Researcher: The target is a barstar (barnase inhibitor) domain-containing protein from Erythrobacteraceae.

Target sequence: MTEPLDRFESDWIPRLNSGAKTMFKHASPPPAMGLHSAIADTFVAELGYDSIGFNWELLDAAAGSASSRAAIGEITSAIAKDISNPSKDWLGEAAGRQCAADLLNAFDANSLTVVSNRYDGLWNPISGALVEWGFVCFDDANIALLLITEA

Starting nanobody sequence: DVQLVESGGGLVQAGGSLRLSCAASGFTFSDDSMYWGRQAPGKGREWVSGINPDGSRAAYASSVKGRFTISRDNAKNTLYLQMNNLKPEDTALYYCARVETDDDDETRPYISHWGQGTQVTVSS

Here is the predicted structure of the unmutated complex.
């Protein structure tokens, strides 16, 4: 039986890794204790990354959001163009948006939470890389990290 | 036109302190987030610390948290890194970096400029 996140990984991660350095991991969520930032910290720490506390930005996970903080828009921006050089395409806008939609649609829309390690004009690398953009997505059943770093 | 000029590096004993400065010109300094990065011999570039435009929020790599303090003076267009309790593993070329937001896509900030760096050497 193919889980939706396994399908997302199979469909997209090889393409993302053809040019940039992309890390994708998913699992059952840690026991729910406290805020979205604590859940995200626990998961990334289990993967060997740094915790960043209240520097996780809560994004608007609604599929139709037009907000500047919409998760679909932020994820698209992270993968449409080279993270280090916005003059250089990576997936492009159309494929980038489809990838972002497929990721978010792998979760239960009623309970989906999405956080980003870019908040209030500040980048908060969890890997030590100079340039990165990371997203933690979770619902009651699944948690995933999509982490993009400069090559 | 844009320039970032670091200063304040040097040789210091372990346990000592240094204060780095980054003088910025050619852009509206107060509009942008700023980073400190470093590169040790034979290693890749490493993020050290960042600060948002008005200085109200700062973040640190776990290896320097509690020892280093980033700050900015927007009236003087200057970024600072106070480094205390220095260790030999802090030896590196330290550089500041400007984070710019693309006018066409405000969701895609990027590092647009780097300084040449200032050398910090911590002897044991």
């Amino acid at each position: 039986m193919t889980e939706p996140l396994d399908r997302f990984e199979s469909d997209w991660i090889p393409r993302l890794n053809s040019g940039a350095k992309t890390m994708f991991k998913h699992a059952s969520p840690p026991p729910a204790m406290g805020l979205h930032s604590a859940i995200a910290d626990t998961f990334v720490a289990e993967l060997g990354y740094d915790s960043i506390g209240f520097n996780w930005e809560l994004l608007d996970a609604a599929a139709g959001s037009a907000s500047s903080r919409a998760a679909i828009g932020e994820i698209t921006s992270a993968i449409a163009k080279d993270i280090s050089n916005p003059s250089k395409d990576w997936l492009g806008e159309a494929a980038g948006r489809q990838c972002a939609a497929d990721l978010l649609n792998a979760f239960d829309a009623n309970s989906l939470t999405v956080v980003s390690n870019r908040y209030d004009g500040l980048w908060n690398p969890i890997s030590g890389a100079l340039v990165e953009w990371g997203f933690v997505c979770f619902d009651d059943a699944n948690i995933a990290l999509l982490l993009i770093t400069e090559a | 036109d844009v320039q970032l000029v670091e200063s304040g590096g040097g040789l210091v004993q372990a346990g000592g302190s240094l204060r780095l400065s980054c003088a910025a010109s050619g852009f509206t300094f107060s509009d942008d987030s700023m980073y400190w990065g470093r590169q040790a011999p034979g290693k890749g570039r490493e993020w050290v610390s960042g600060i948002n435009p008005d200085g109200s929020r700062a973040a640190y790599a776990s290896s320097v948290k509690g020892r280093f303090t980033i700050s900015r003076d927007n009236a003087k267009n200057t970024l600072y890194l106070q480094m205390n309790n220095l260790k030999p593993e802090d030896t590196a070329l330290y550089y500041c970096a400007r984070v710019e937001t693309d006018d066409d896509d405000e969701t895609r900030p990027y590092i647009s400029h780097w300084g040449q760096g200032t050398q910090v050497t911590v002897s044991s």

All structures and binding changes here are computed predictions, not measurements.

Which binds more tightly, the starting nanobody or a variant with the swap Arg108Ile?

Modeller: The variant, by prediction. In the binder's CDR3 loop, arginine hydrogen-bonds to the backbone of target Ser77 and rests against Ser77 and Lys81. Isoleucine loses that bond but touches target Ser77, Ile83 and Trp133, a partly nonpolar patch that may suit it. This becomes the template, the design further swaps build on.

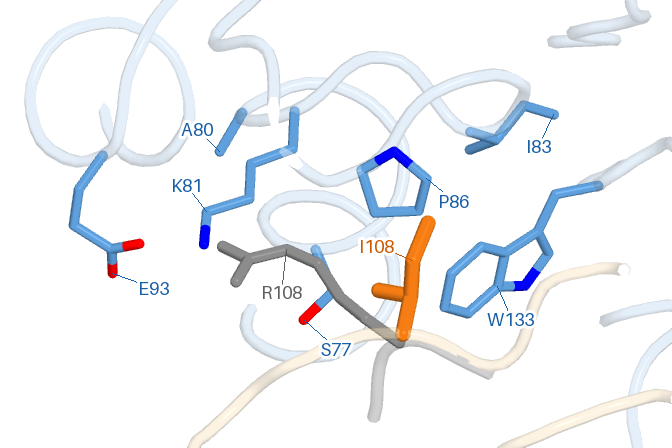
Arg108Ile, with the old side chain gray, the new one orange and target residues, including Ser77, Lys81, Ile83 and Trp133, blue. These views use one predicted model apiece and draw its polar contacts as dashes; the description keeps to bonds found in a majority of the models.

Researcher: Up, down or flat: binding after Arg57Phe/Ile111Leu?

Modeller: Sharply down, in the prediction. The binder's Arg57, in CDR2, hydrogen-bonds to target Asn55 and the Phe54 backbone and leans on Tyr119. Its Ile111, in CDR3, meets target Trp123, Leu130 and Val131. Phenylalanine cannot make arginine's bonds, but the variant has no reliable placement, and neither swap can be blamed alone.

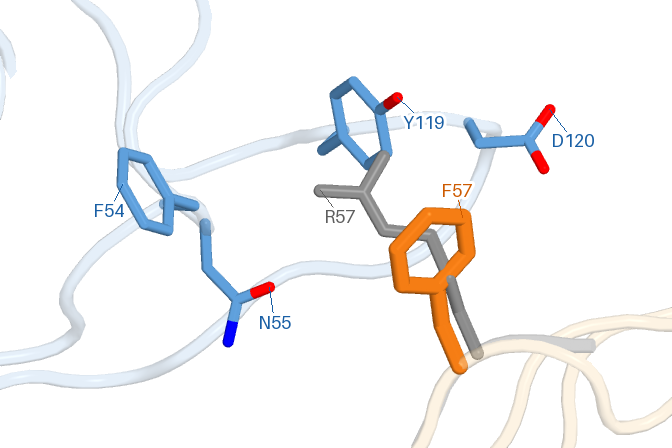
Arg57Phe beside target Phe54, Asn55, Tyr119 and Asp120.

Researcher: True or false: Val99Phe/Tyr110Trp binds less tightly than the template.

Modeller: True, predicted binding is far weaker. In CDR3, Val99 sits against target Trp123, and Tyr110 against target Pro86. Both replacements are bulkier, so crowding is plausible, but the modelled complex is too uncertain to show it.

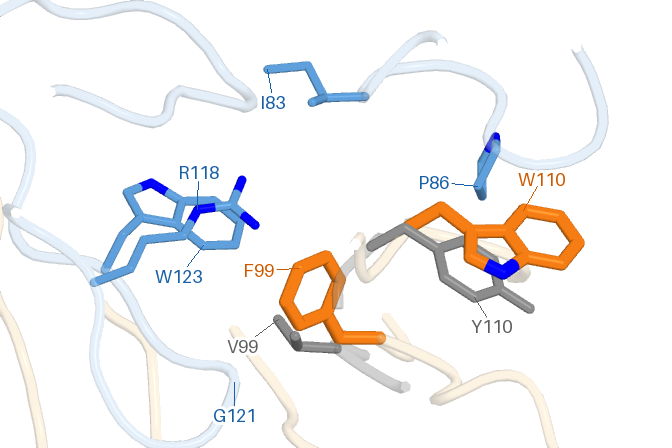
Val99Phe/Tyr110Trp near target Ile83, Pro86 and Trp123.

Researcher: Does Pro53Lys/Ala58Thr compromise recognition of the target?

Modeller: No, predicted recognition improves, and both CDR2 swaps join the template. Proline only grazes target Asp120, and lysine finds no lasting partner. Threonine brushes target Asn55 and Leu122, where alanine has no stable contact. Such faint contacts explain neither the gain nor which swap supplies it.

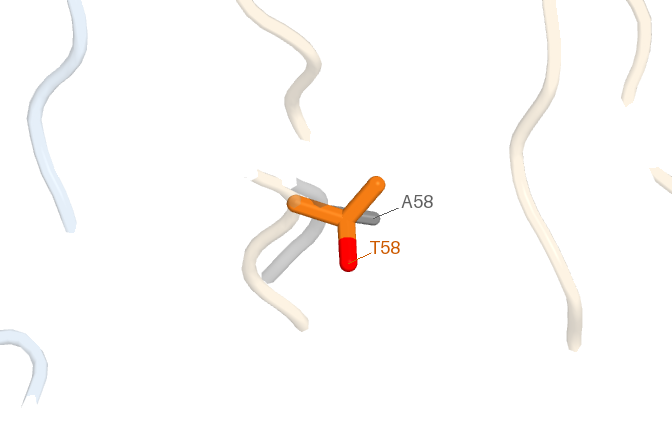
Ala58Thr, with no target residue close enough to draw.

Researcher: Does Thr101Gln/Ile111Val weaken or strengthen the binder's grip?

Modeller: Neither, the computed grip is essentially unchanged, so the template stays. CDR3 position 101 has no consistent target contact with either residue. At 111, the shorter valine keeps target Trp123 but lets go of Val131, suggesting that this contact is dispensable here.

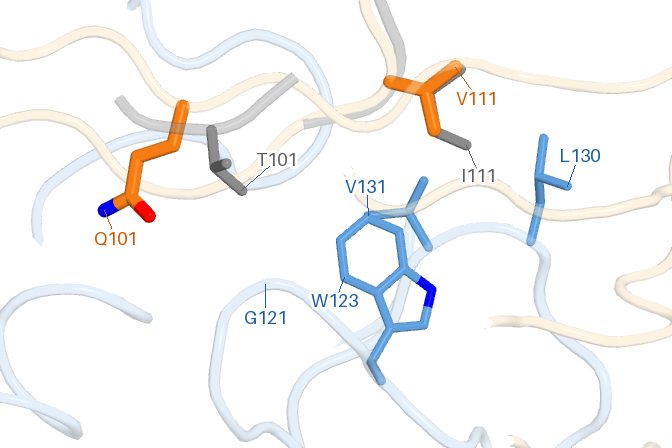
Thr101Gln/Ile111Val with target Trp123, Leu130 and Val131.

Researcher: Compare Asn52Ser with the template: which binds more tightly?

Modeller: The template is predicted to. This CDR2 asparagine lightly touches target Asp120 and Leu122, while serine reaches only Leu122. The longer polar side chain may suit the acidic Asp120 better, though the evidence is thin. The loss comes despite a new backbone hydrogen bond from binder Pro109 to target Arg118.

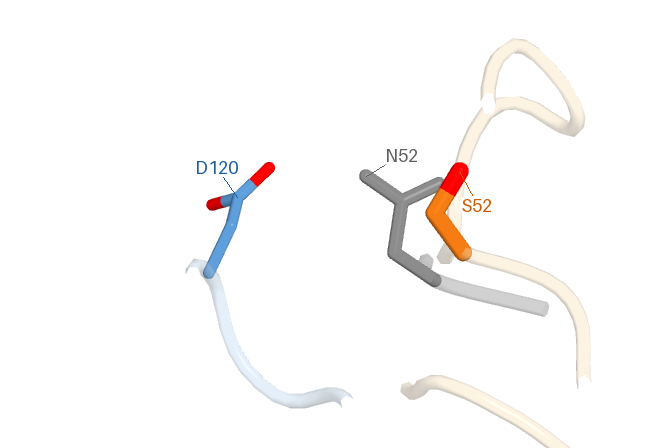
Asn52Ser beside target Asp120.

Researcher: Is binding up, down or flat after Glu106Asp/Ile108Gln?

Modeller: Flat, as modelled, and the template is kept. Neither acid at CDR3 position 106 holds on to the target. Binder Ile108 touches target Ser77, Ile83, Pro86 and Trp133, whereas glutamine keeps only Ser77. The contacts don't explain why this costs nothing, and it cautions against treating a nonpolar 108 as essential.

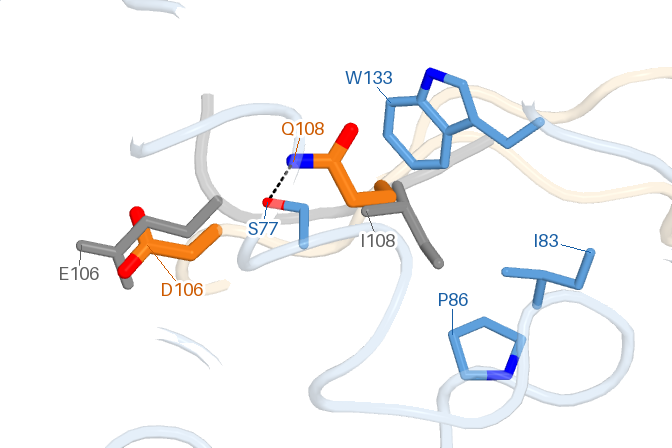
Glu106Asp/Ile108Gln with target Ser77, Ile83, Pro86 and Trp133.

Researcher: True or false: Arg57Ile/Ala59Tyr loosens binding.

Modeller: True, and the predicted loss is large. Isoleucine still meets target Tyr119 but cannot hydrogen-bond to Phe54 or Asn55 as arginine does. Tyrosine at CDR2 position 59 adds target Asn55 and Leu122 to alanine's contact with Asn124. Elsewhere, losses include binder Ser33's bond to the target Gly121 backbone. The missing bonds, the added bulk or both could be responsible.

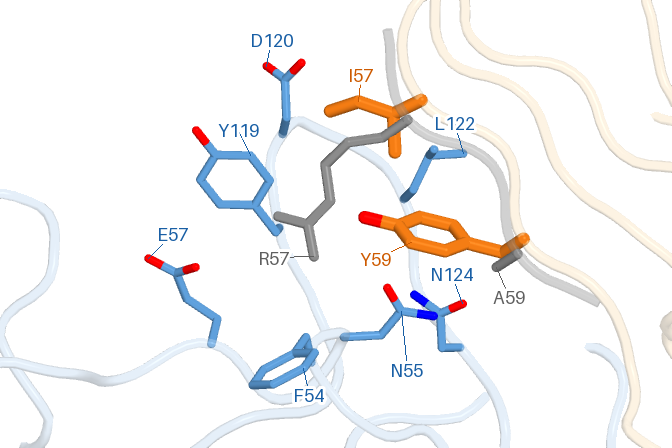
Arg57Ile/Ala59Tyr near target Phe54, Asn55, Tyr119, Leu122 and Asn124.

Researcher: Does Thr58Gly compromise recognition?

Modeller: No, predicted recognition is unaffected, and the template retains threonine. Glycine still grazes target Asn55 but no longer Leu122. Binder Pro109 gains a backbone bond to target Arg118, while binder Ile108 leaves target Ile83. The threonine side chain apparently contributes little.

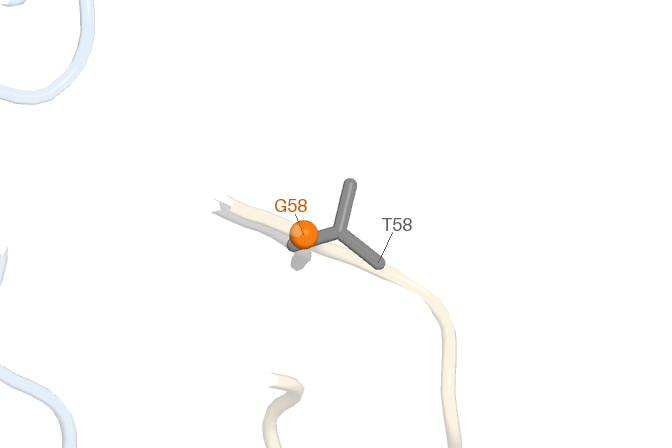
Thr58Gly, with no target residue near enough to show.

Researcher: Does Arg57Gly weaken or strengthen the grip?

Modeller: It weakens the predicted grip. Glycine gives up the bonds to target Phe54 and Asn55 and the contact with Tyr119, merely skimming Leu122. Binder Ile108 and Trp114 also lose packing. This step isolates position 57 and suggests that arginine helps seat the wider interface.

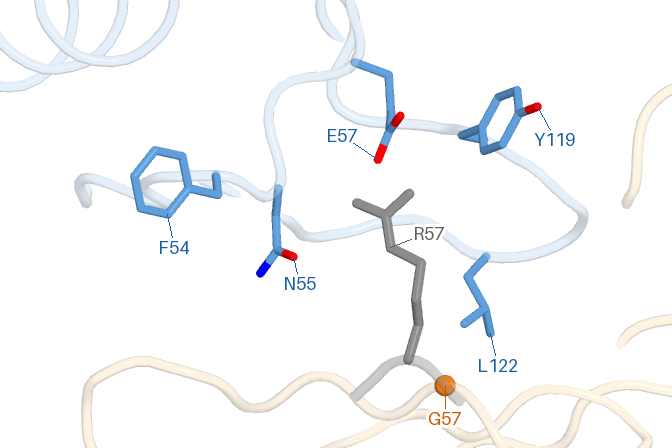
Arg57Gly with target Phe54, Asn55, Tyr119 and Leu122.

Researcher: Which binds more tightly, Lys53Ala/Asp103Pro or the template?

Modeller: The template, according to the prediction. Neither binder position, 53 in CDR2 or 103 in CDR3, has a persistent target contact before or after. Binder Ile111 loses target Val131, but that loss is tolerated in an earlier step. Altered loop shape or charge might matter, since the contacts offer no clear cause.

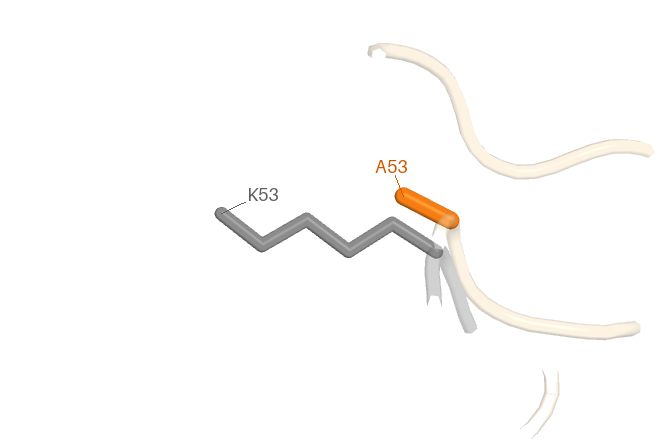
Lys53Ala, with no target residue within drawing range.

Researcher: Up, down or flat after Arg57Pro/Ile108Leu?

Modeller: Predicted binding is far down. Proline abandons arginine's contacts with target Phe54, Asn55 and Tyr119, and leucine retains only target Trp133 among isoleucine's partners. Binder Ser33 also loses its bond to target Gly121. Proline may distort CDR2, but its effect cannot be separated from leucine's.

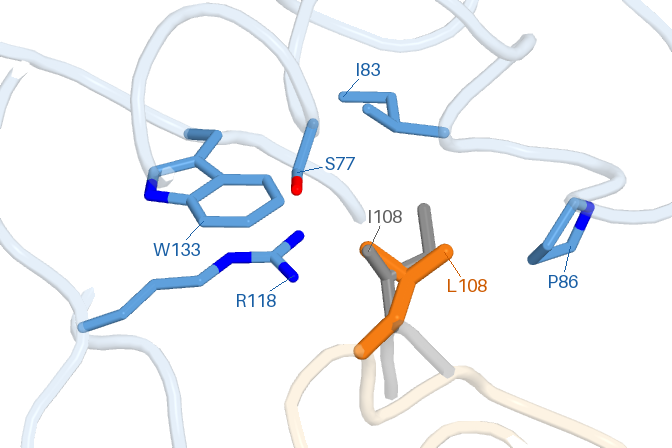
Ile108Leu near target Ser77, Ile83, Pro86 and Trp133.

Researcher: True or false: Arg57Leu binds less tightly than the template.

Modeller: True, it is expected to bind less tightly. Leucine lies against target Tyr119 and Leu122 but lacks the hydrogen bonds to Phe54 and Asn55. As glycine also falls short, the site seems to favor arginine's reach and polar tip, which nonpolar packing doesn't replace.

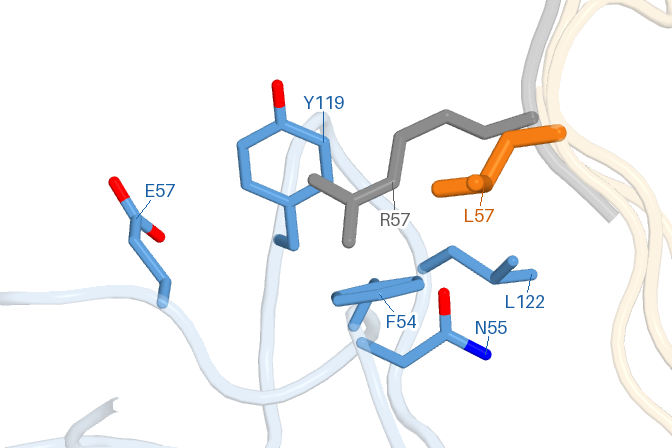
Arg57Leu beside target Phe54, Asn55, Tyr119 and Leu122.

Researcher: Does Pro109Ile compromise recognition?

Modeller: No, modelled recognition improves, and the swap enters the template. This CDR3 proline only brushes target Arg118 and Trp123. Isoleucine nestles against target Arg118, Gly121, Leu122 and Trp123, and its backbone hydrogen-bonds to Arg118. Proline makes that bond in some unimproved variants, so fuller packing is the likelier cause. Other contacts shift too: binder Thr58 and Asp105 gain bonds to target Asn55 and Ser77 respectively, while binder Trp47 loses its backbone bond to target Gly128.

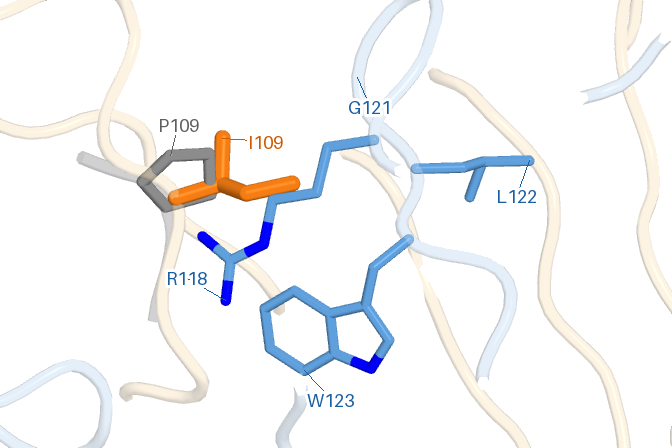
Pro109Ile with target Arg118, Gly121, Leu122 and Trp123.

Researcher: Does Ile108Arg/Ile109Leu weaken or strengthen the grip?

Modeller: Neither, the predicted grip is about the same, so the template stands. Leucine preserves the backbone bond and most of isoleucine's packing. Arginine regains its bond to the target Ser77 backbone and still touches Pro86 and Trp133, but puts positive charge near target Lys81. A new salt bridge from binder Asp102 to that lysine may compensate, while binder Asn52 and Arg57 lose hydrogen bonds.

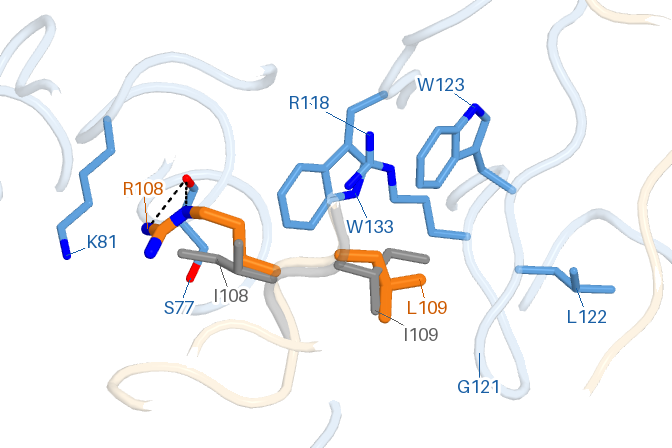
Ile108Arg/Ile109Leu near target Ser77, Lys81, Arg118, Trp123 and Trp133.

Researcher: Compare Tyr110Lys with the template: which holds the target more tightly?

Modeller: The template, by a wide predicted margin. Both side chains touch target Pro86, but with lysine, binder Asn52 loses its bond to the target Asp120 backbone, and binder Arg57 its bonds to target Phe54 and Asn55. Aromatic rings stack well on proline, so tyrosine may steady the binder in a way flexible, charged lysine cannot.

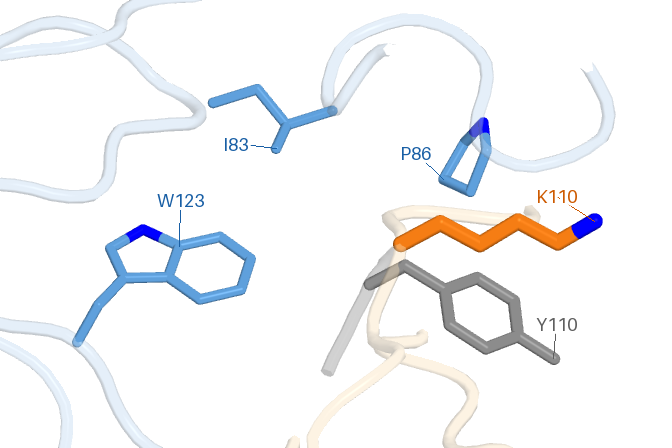
Tyr110Lys beside target Ile83, Pro86 and Trp123.

Researcher: Which design is best overall?

Modeller: The template carrying Pro53Lys/Ala58Thr/Arg108Ile/Pro109Ile. It is predicted to bind far better than the start, with a confidently modelled interface.

Final sequence: DVQLVESGGGLVQAGGSLRLSCAASGFTFSDDSMYWGRQAPGKGREWVSGINKDGSRTAYASSVKGRFTISRDNAKNTLYLQMNNLKPEDTALYYCARVETDDDDETIIYISHWGQGTQVTVSS

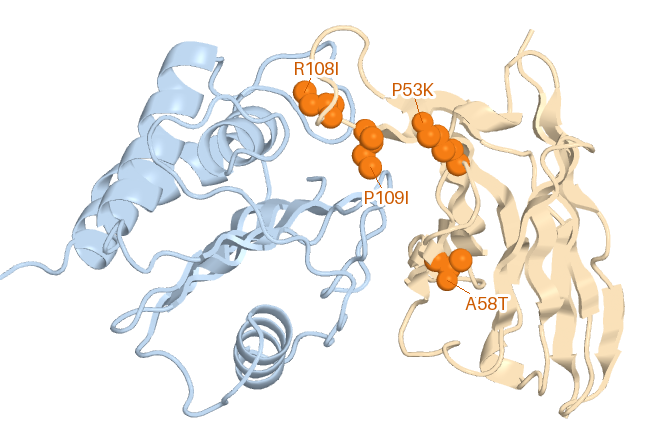
The whole final complex, with the target pale blue, the binder pale orange and side chains that differ from the start as orange spheres.

Researcher: What does this target want from a binder?

Modeller: The predictions favor hydrogen bonds from CDR2 and packing from CDR3, gathered around the target loop from Arg118 to Pro125. In CDR2, they favor arginine at 57, which in the final design bonds to target Phe54 and Asn55 and forms a salt bridge with Asp120, and asparagine at 52, also bonded to target Asp120.

In CDR3, they favor a branched nonpolar side chain at 109 against target Leu122 and Trp123, and tyrosine at 110 against target Pro86. Isoleucine suits 108 and 111, although paired swaps tolerate glutamine or arginine at the former and valine at the latter. Binder Ser33, Tyr35 and Trp47 also hold the target loop, but no step tests them.

The predictions argue against replacing binder Arg57, shortening Asn52 to serine, putting lysine at 110 or enlarging 99 and 110 together. They also disfavor Lys53Ala/Asp103Pro, so even positions without a steady target contact need care.